Client: My target is prefoldin subunit alpha from Candidatus Hadarchaeia: MDRLTSDERARLQQVVSLLNNYQAAVESLRNHISMLTSSLTEVSMTIDAIKTVKDLRPGTDILVPLGSDSFISAKISDSDKVLTGLGADVVAERSASDALKFLESRTSELEEAARRAREELRRVEERIESLRPEAEKILNKTRESTRGQSADV

The starting design is a 68-residue minibinder: SRAERIDARFQVLSRTVRKGLGSGFPYVILALDVPQRDDRAREESYAVGRRLKREFGNRLIIAPVPIQ

The predicted pose of the binder on its target:
């Protein structure tokens, strides 16, 4: 039944518990990285839109698709004003330059957070790999002892 | 597959944008719906947006719109 000493059994239980905790951390980190990447893409598209609009002459005609092969034309009233949400259904007016500075700063924050999360993911994955041989060694000792003592493989 | 879904949506939207630009207007602004509840659909919506921007450049202004 049990070929392991008390110390070996306790160590195996400890290693399995650590592996379970590390696997949970991997999943959490991967989800966090996915969220950061989606946020980066959104901010990038917003930055591109503001850069394009700020270079338009006031009164430039644009087309807005309505669907069903229908469009409405509009004019950019002020290509240097951006309304930014503050929460609670409140918006603030910023210049295009100020909005870009804010969003580029947000990009840097998200990039740094993504870098940290990827570095942590790498470290956790390395810990899993360092523990895996130890668990296999203990389990193989159990399997070899069972095979050698009985023919019930 | 992911590639087929992205291409199908891109072809529909690119045709719309091309019709708008062919009317002689200098710019088209497109509200691109981005589902928030499905990470796959969200990623694919942004992939469509990036492809549209590559195709049409600065004549196309994309406004991503979060949807449920």
């Amino acid at each position: 039944m049990d070929r392991l000493t008390s110390d070996e059994r306790a160590r195996l239980q400890q290693v399995v518990s650590l592996l379970n905790n590390y696997q949970a951390a991997v999943e959490s980190l991967r989800n966090h990285i996915s969220m950061l990447t989606s946020s980066l893409t959104e901010v990038s598209m917003t930055i591109d839109a503001i850069k394009t609009v700020k270079d338009l002459r006031p009164g430039t005609d644009i087309l807005v698709p309505l669907g069903s092969d229908s469009f409405i034309s509009a004019k950019i009233s002020d290509s240097d004003k951006v309304l930014t949400g503050l929460g609670a259904d409140v918006v603030a007016e910023r210049s295009a330059s100020d909005a870009l500075k804010f969003l580029e700063s947000r990009t840097s924050e998200l990039e740094e957070a993504a870098r940290r999360a990827r570095e942590e993911l790498r470290r956790v994955e390395e810990r899993i790999e360092s523990l895996r041989p130890e668990a296999e060694k203990i389990l193989n000792k159990t399997r070899e002892s069972t095979r050698g003592q009985s023919a019930d493989v | 597959s992911r590639a087929e879904r992205i291409d199908a949506r891109f072809q529909v939207l690119s045709r719309t944008v091309r019709k708008g630009l062919g009317s002689g207007f200098p710019y088209v602004i497109l509200a691109l719906d981005v589902p928030q509840r499905d990470d796959r659909a969200r990623e694919e919506s942004y992939a469509v947006g990036r492809r549209l921007k590559r195709e049409f450049g600065n004549r196309l202004i994309i406004a991503p719109v979060p949807i449920q």

Where is the site?

Consultant: It covers a helical stretch of the target from N31 to V53, strand residues T60 to P65, F71 and S73, and nearby loops. Every structure and outcome here is computed, and none has been checked by experiment.

Client: The first candidate has S to W at position 23, in the binder's first helix, and R to Y at position 42, in its second. Would binding get stronger?

Consultant: The start has no reliable pose, so its contacts are unknown. Binding is predicted to weaken instead. No clear pose emerges, and neither replacement can be singled out.

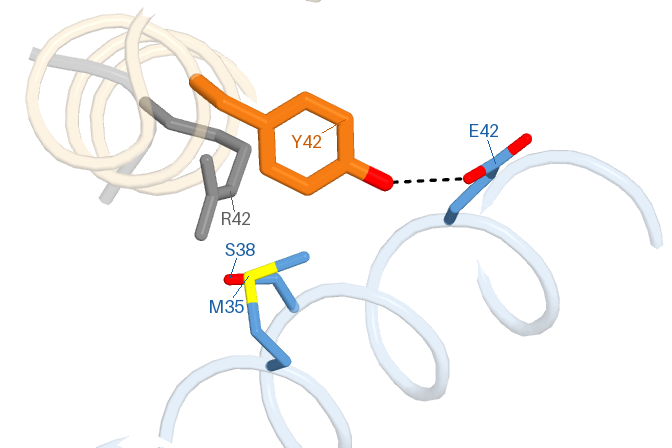
R to Y at position 42 is shown with target M35, S38 and E42, with the old side chain gray, the new one orange and target residues blue. Throughout, dashed lines are the polar contacts of just the one model drawn; some don't hold up in repeat predictions, and the text doesn't count them.

Client: If G to P at position 49, in the second helix, were the only difference, would binding remain the same?

Consultant: Yes, it is expected to stay about level. Proline often strains a helix, but with both poses uncertain, this says little about the position.

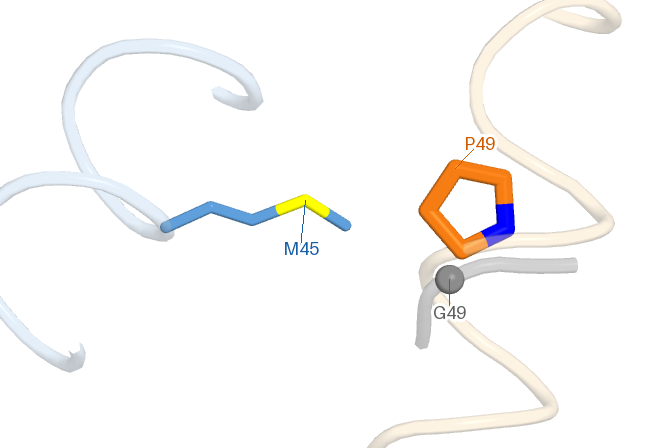
G to P at position 49 is shown with target M45.

Client: What happens with T to M at position 16, in the first helix, plus R to H at position 42?

Consultant: Predicted binding goes down. The placement remains uncertain, so there are no contacts to explain why.

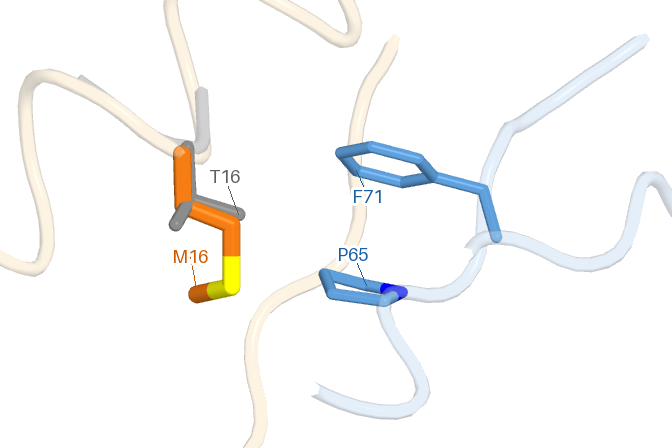
T to M at position 16 is shown with target P65 and F71.

Client: Does Y to R at position 46, in the second helix, give a tighter hold?

Consultant: Seemingly not; the modelled grip loosens. Losing an aromatic surface might matter, though no dependable pose supports that.

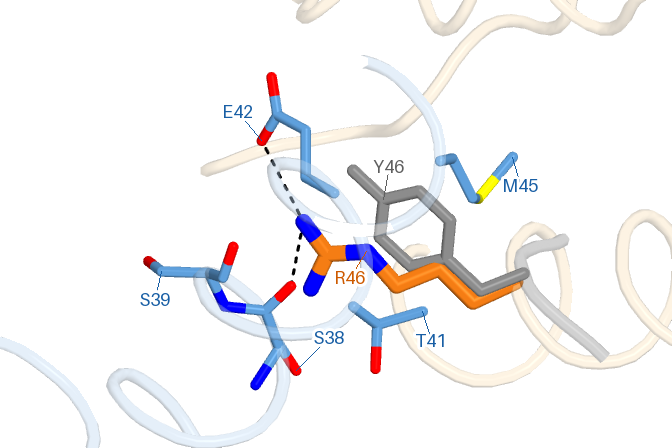
Y to R at position 46 is shown with target S38, T41, E42 and M45.

Client: Would I to F at position 62, in the binder's second strand, strengthen binding?

Consultant: No, it is predicted to weaken, again without a pose to interpret. The start remains our baseline, the best design so far.

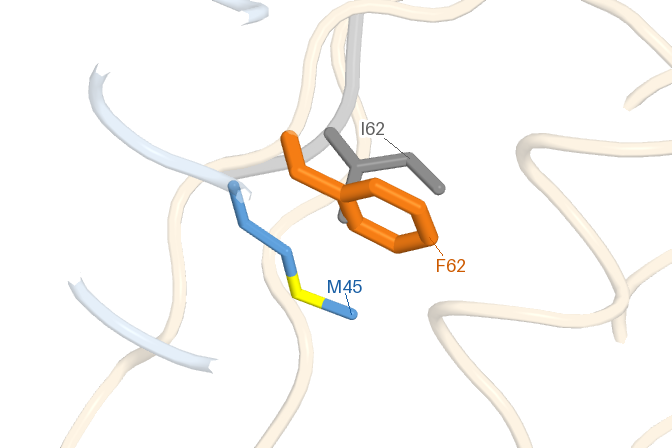
I to F at position 62 is shown with target M45.

Client: Would binding be unchanged by R to L at position 50, in the second helix?

Consultant: No, it is predicted to increase, and this becomes the baseline. A clear pose appears, with L50 against target T41 and M45. Leucine probably suits that largely nonpolar patch better than a charged arginine does.

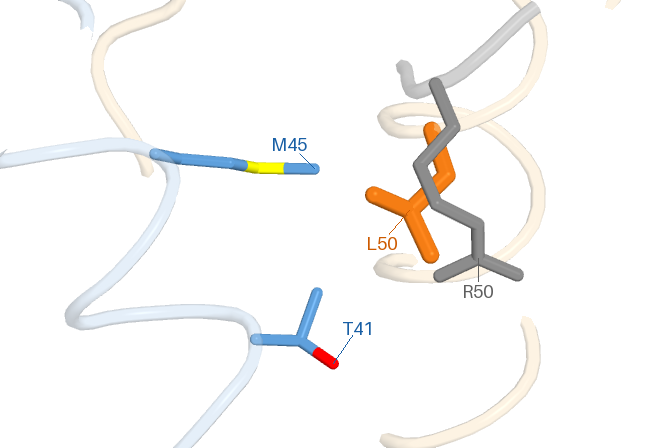
R to L at position 50 is shown with target T41 and M45.

Client: What happens with Y to Q at position 27 and I to V at position 61?

Consultant: Y27, in the first strand, lies against target T52, L56, T60 and I62, with a backbone hydrogen bond to target L63. I61, in the second, touches target A49 and T52. Predicted binding falls sharply. The pose becomes uncertain, perhaps because both strands lose nonpolar surface.

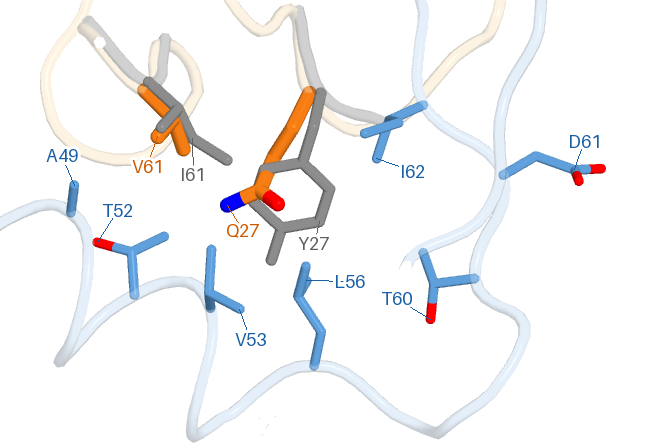
Y to Q at position 27 and I to V at position 61 are shown with target A49, T52, L56 and I62.

Client: Does a candidate with S to T at position 23 and D to L at position 39 hold tighter?

Consultant: S23 grazes target L63, and D39, in the second helix, has no lasting contact. The modelled hold tightens, so both replacements carry forward. T23 still only grazes, while L39 rests on target N31, S34 and M35. That added packing is the likelier cause, though neither replacement is tested alone.

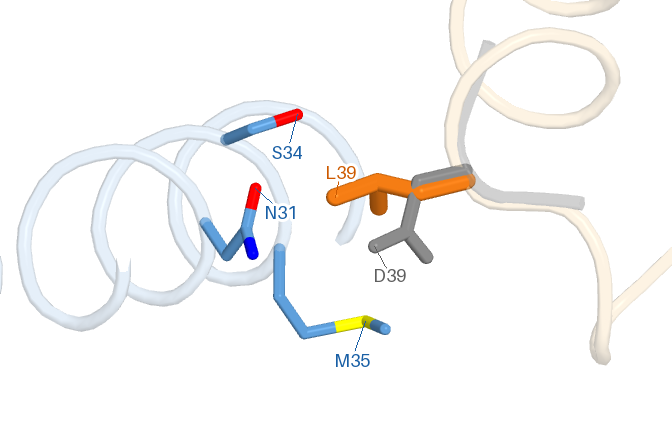
D to L at position 39 is shown with target N31, S34 and M35.

Client: With only I to L at position 29, would binding get stronger?

Consultant: I29, in the first strand, touches target I62 and forms a backbone hydrogen bond with target L63. Yes, predicted binding strengthens, giving a new baseline. L29 keeps the bond but loses the packing. Binder K53 gains a salt bridge to target D48, while binder P64 leaves target E42, so the benefit may be indirect.

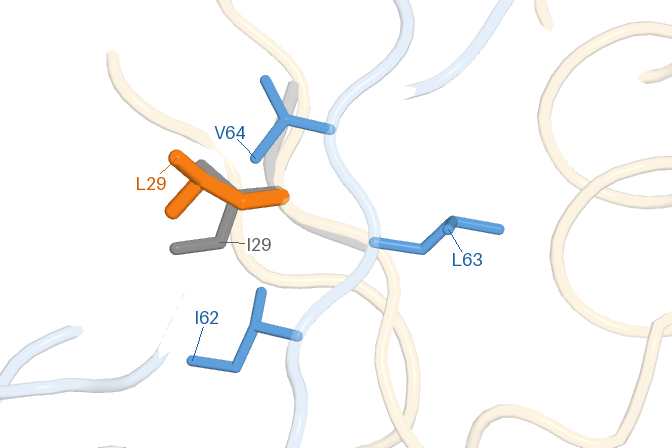
I to L at position 29 is shown with target I62, L63 and V64.

Client: Would binding stay the same with N to L at position 58 and I to V at position 61?

Consultant: N58, in a loop, brushes target D48 and T52, and I61 sits on target A49 and T52. No, computed binding drops steeply. Yet V61 keeps both partners, L58 still brushes T52, and binder F25 and L29 gain contact with target I62. The contacts don't explain this loss.

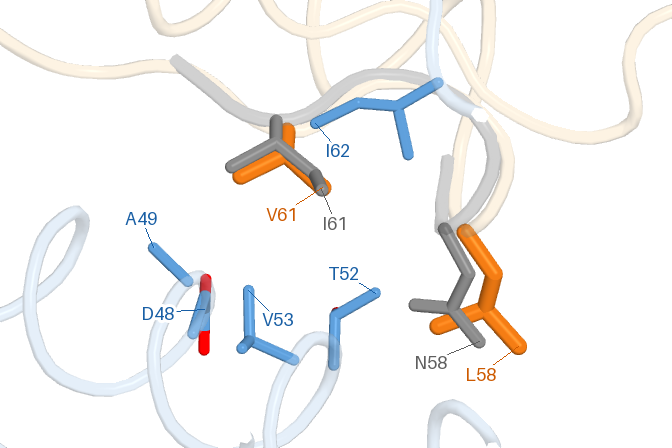
I to V at position 61 and N to L at position 58 are shown with target D48, A49 and T52.

Client: What becomes of binding with F to H at position 25 and E to T at position 43?

Consultant: F25, in a loop, covers target D61, L63 and S73, while E43, in the second helix, hydrogen-bonds to target S34. Binding is expected to go far down. Neither new residue keeps a steady contact, the binder shifts, and its Y27, R42 and P64 lose some packing. Either replacement could be responsible.

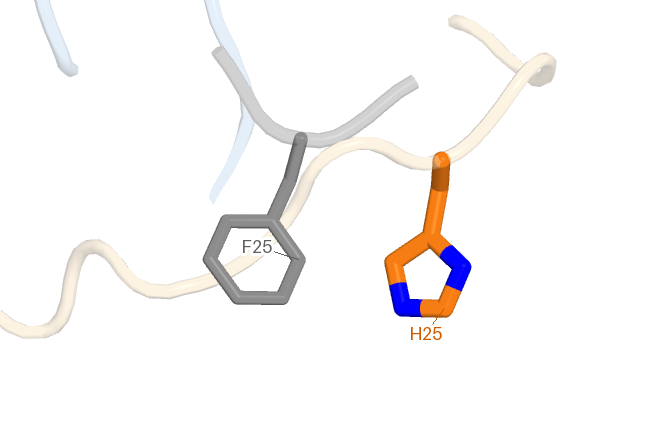
F to H at position 25 is shown with the old binder laid onto the new pose.

Client: Does R to V at position 42 tighten the grip?

Consultant: Binder R42 leans on target S38 and hydrogen-bonds to target S39. Seemingly not; the predicted grip loosens greatly. V42 finds no stable partner, the pose moves, and binder Y27, L39 and E43 lose contacts. Valine probably lacks the reach and polar tip that these serines favor.

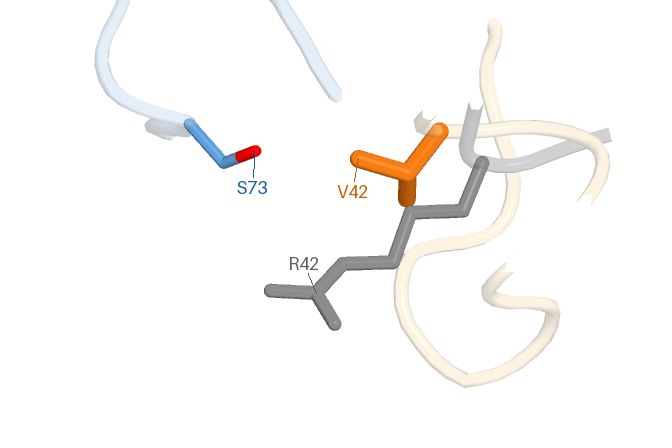
R to V at position 42 is shown with target S73, the old binder laid onto the new pose.

Client: If the binder carried I to Y at position 61, would it bind more strongly?

Consultant: I61 nestles against target A49 and T52. No, predicted binding is much weaker. No reliable pose remains, suggesting that tyrosine is too bulky for that spot.

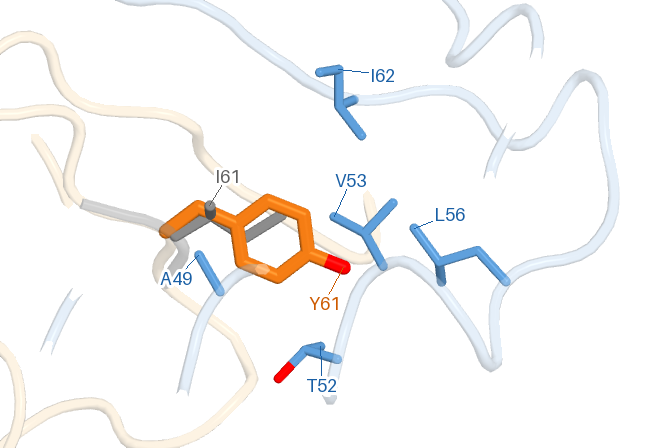
I to Y at position 61 is shown with target A49, T52 and V53.

Client: Would E to H at position 43 with Y to L at position 46 leave binding as it is?

Consultant: E43 hydrogen-bonds to target S34. Y46 spans target S38, T41, E42 and M45, hydrogen-bonding to that glutamate. No, computed binding increases, and this becomes the baseline. H43 bonds to the backbone of target S34 and presses against S34 and S38, while L46 keeps the tyrosine's packing partners without its hydrogen bond. Binder L29 regains target I62, binder L32 reaches target M45, and binder R42 adds a hydrogen bond to target S38. The pair may seat the helix more snugly.

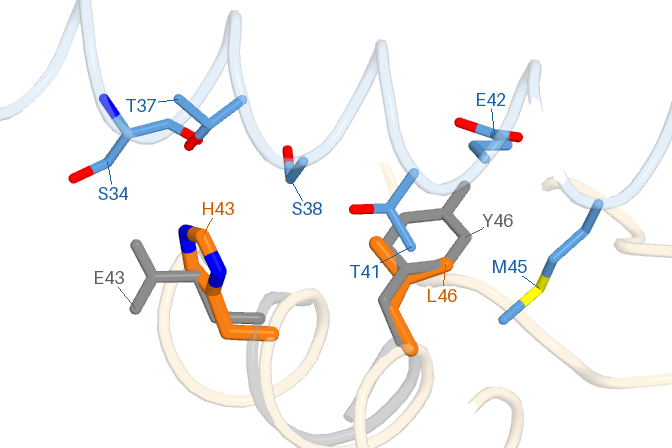
Y to L at position 46 and E to H at position 43 are shown with target S34, S38, E42 and M45.

Client: What happens with L to Y at position 30?

Consultant: L30, in the first strand, only skims target P65. Predicted binding plunges. The pose is no longer clear, possibly because the larger ring disturbs the binder's own packing.

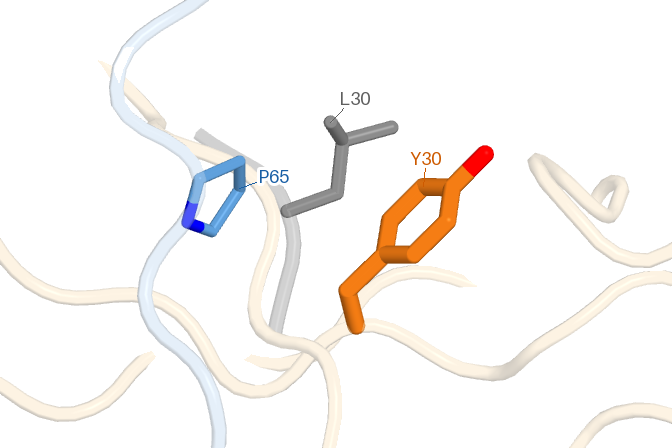
L to Y at position 30 is shown with target P65.

Client: Is the hold tighter with Y to I at position 27 and R to I at position 42?

Consultant: Y27 now touches target L56, T60 and I62. R42 meets target M35, S38 and S39 and forms a salt bridge with target E42. Seemingly not; the modelled hold loosens. I27 loses T60 but keeps the other two and its backbone bond, while I42 merely grazes S38. Binder L32 and I61 also lose packing. Arginine's lost polar contacts plausibly contribute.

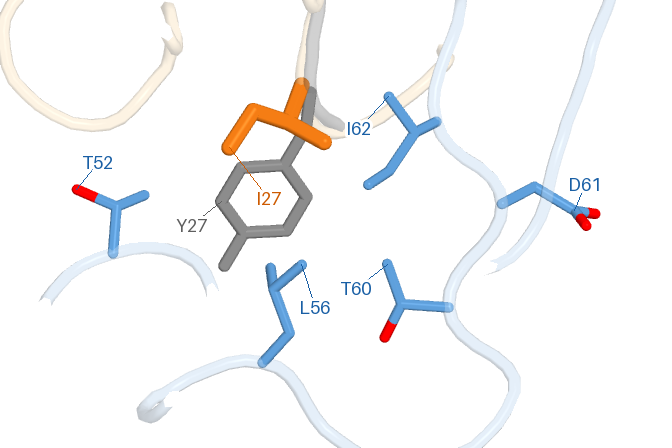
Y to I at position 27 is shown with target L56, T60 and I62.

Client: Would Y to Q at position 27 plus N to Q at position 58 strengthen binding?

Consultant: Y27 has those same partners, and N58 lightly touches target T52. No, binding is predicted to weaken greatly. The pose is uncertain, as in the other candidate with Q27, which hints that glutamine suits this nonpolar patch poorly, though neither candidate isolates it.

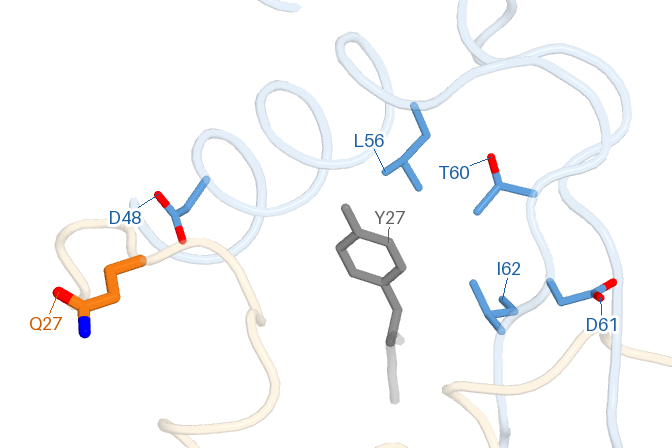
Y to Q at position 27 is shown with target L56, T60 and I62, the candidate laid onto the earlier pose.

Client: If F to A at position 25 were the only difference from the baseline, would binding remain the same?

Consultant: F25 lies across target D61, I62, L63 and S73. Yes, predicted binding is about the same, and the baseline stands. A25 touches only target L63, and binder I61 loses target V53. The ring seems dispensable, so its loss alone probably doesn't explain the earlier drop with H25 and T43.

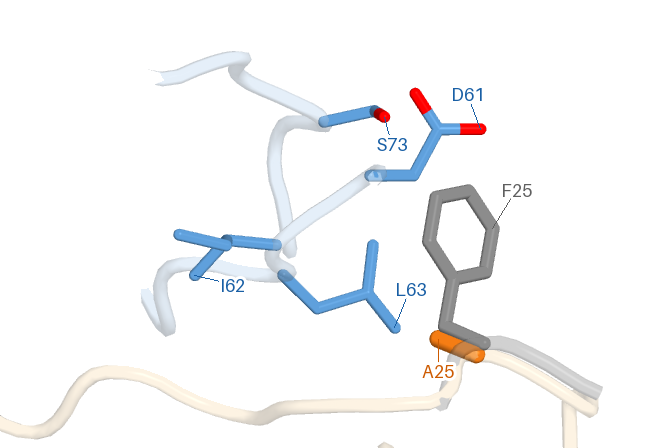
F to A at position 25 is shown with target D61, I62, L63 and S73.

Client: Which design comes out best overall?

Consultant: The one whose replacements give T23, L29, L39, H43, L46 and L50. Its predicted binding is far better than the start's, with a well-defined interface. Its sequence is: SRAERIDARFQVLSRTVRKGLGTGFPYVLLALDVPQRDLRARHESLAVGLRLKREFGNRLIIAPVPIQ

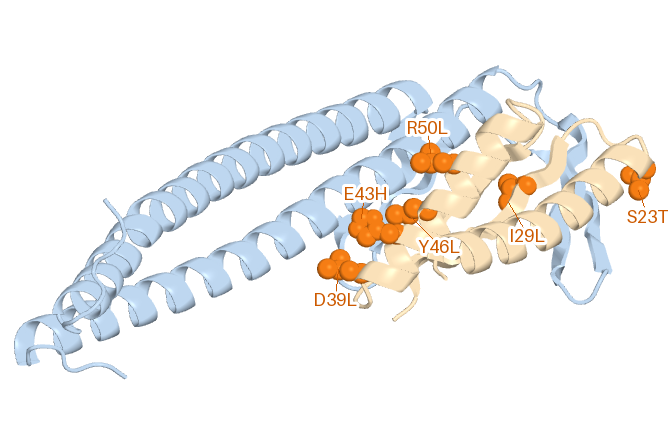
The final complex shows the target in pale blue and the binder in pale orange, with side chains that differ from the start as orange spheres.

Client: So what does this target want from a binder?

Consultant: Along the target's helix, the predictions favor leucines at binder positions 46 and 50, over target T41 and M45, and at 39, by target M35. Polar partners accompany them: binder R42 for target S38, S39 and E42, binder H43 for target S34, and binder K53 for target D48.

At the target's strand, they favor backbone pairing of binder Y27 and L29 with target L63, with the tyrosine covering target L56 and I62. Binder position 61 fares best as isoleucine, against target A49, T52 and V53, while position 25 can be small.

They argue against valine at binder position 42, arginine at 46 or 50, tyrosine at 30 or 61 and, less certainly, glutamine at 27 or valine at 61.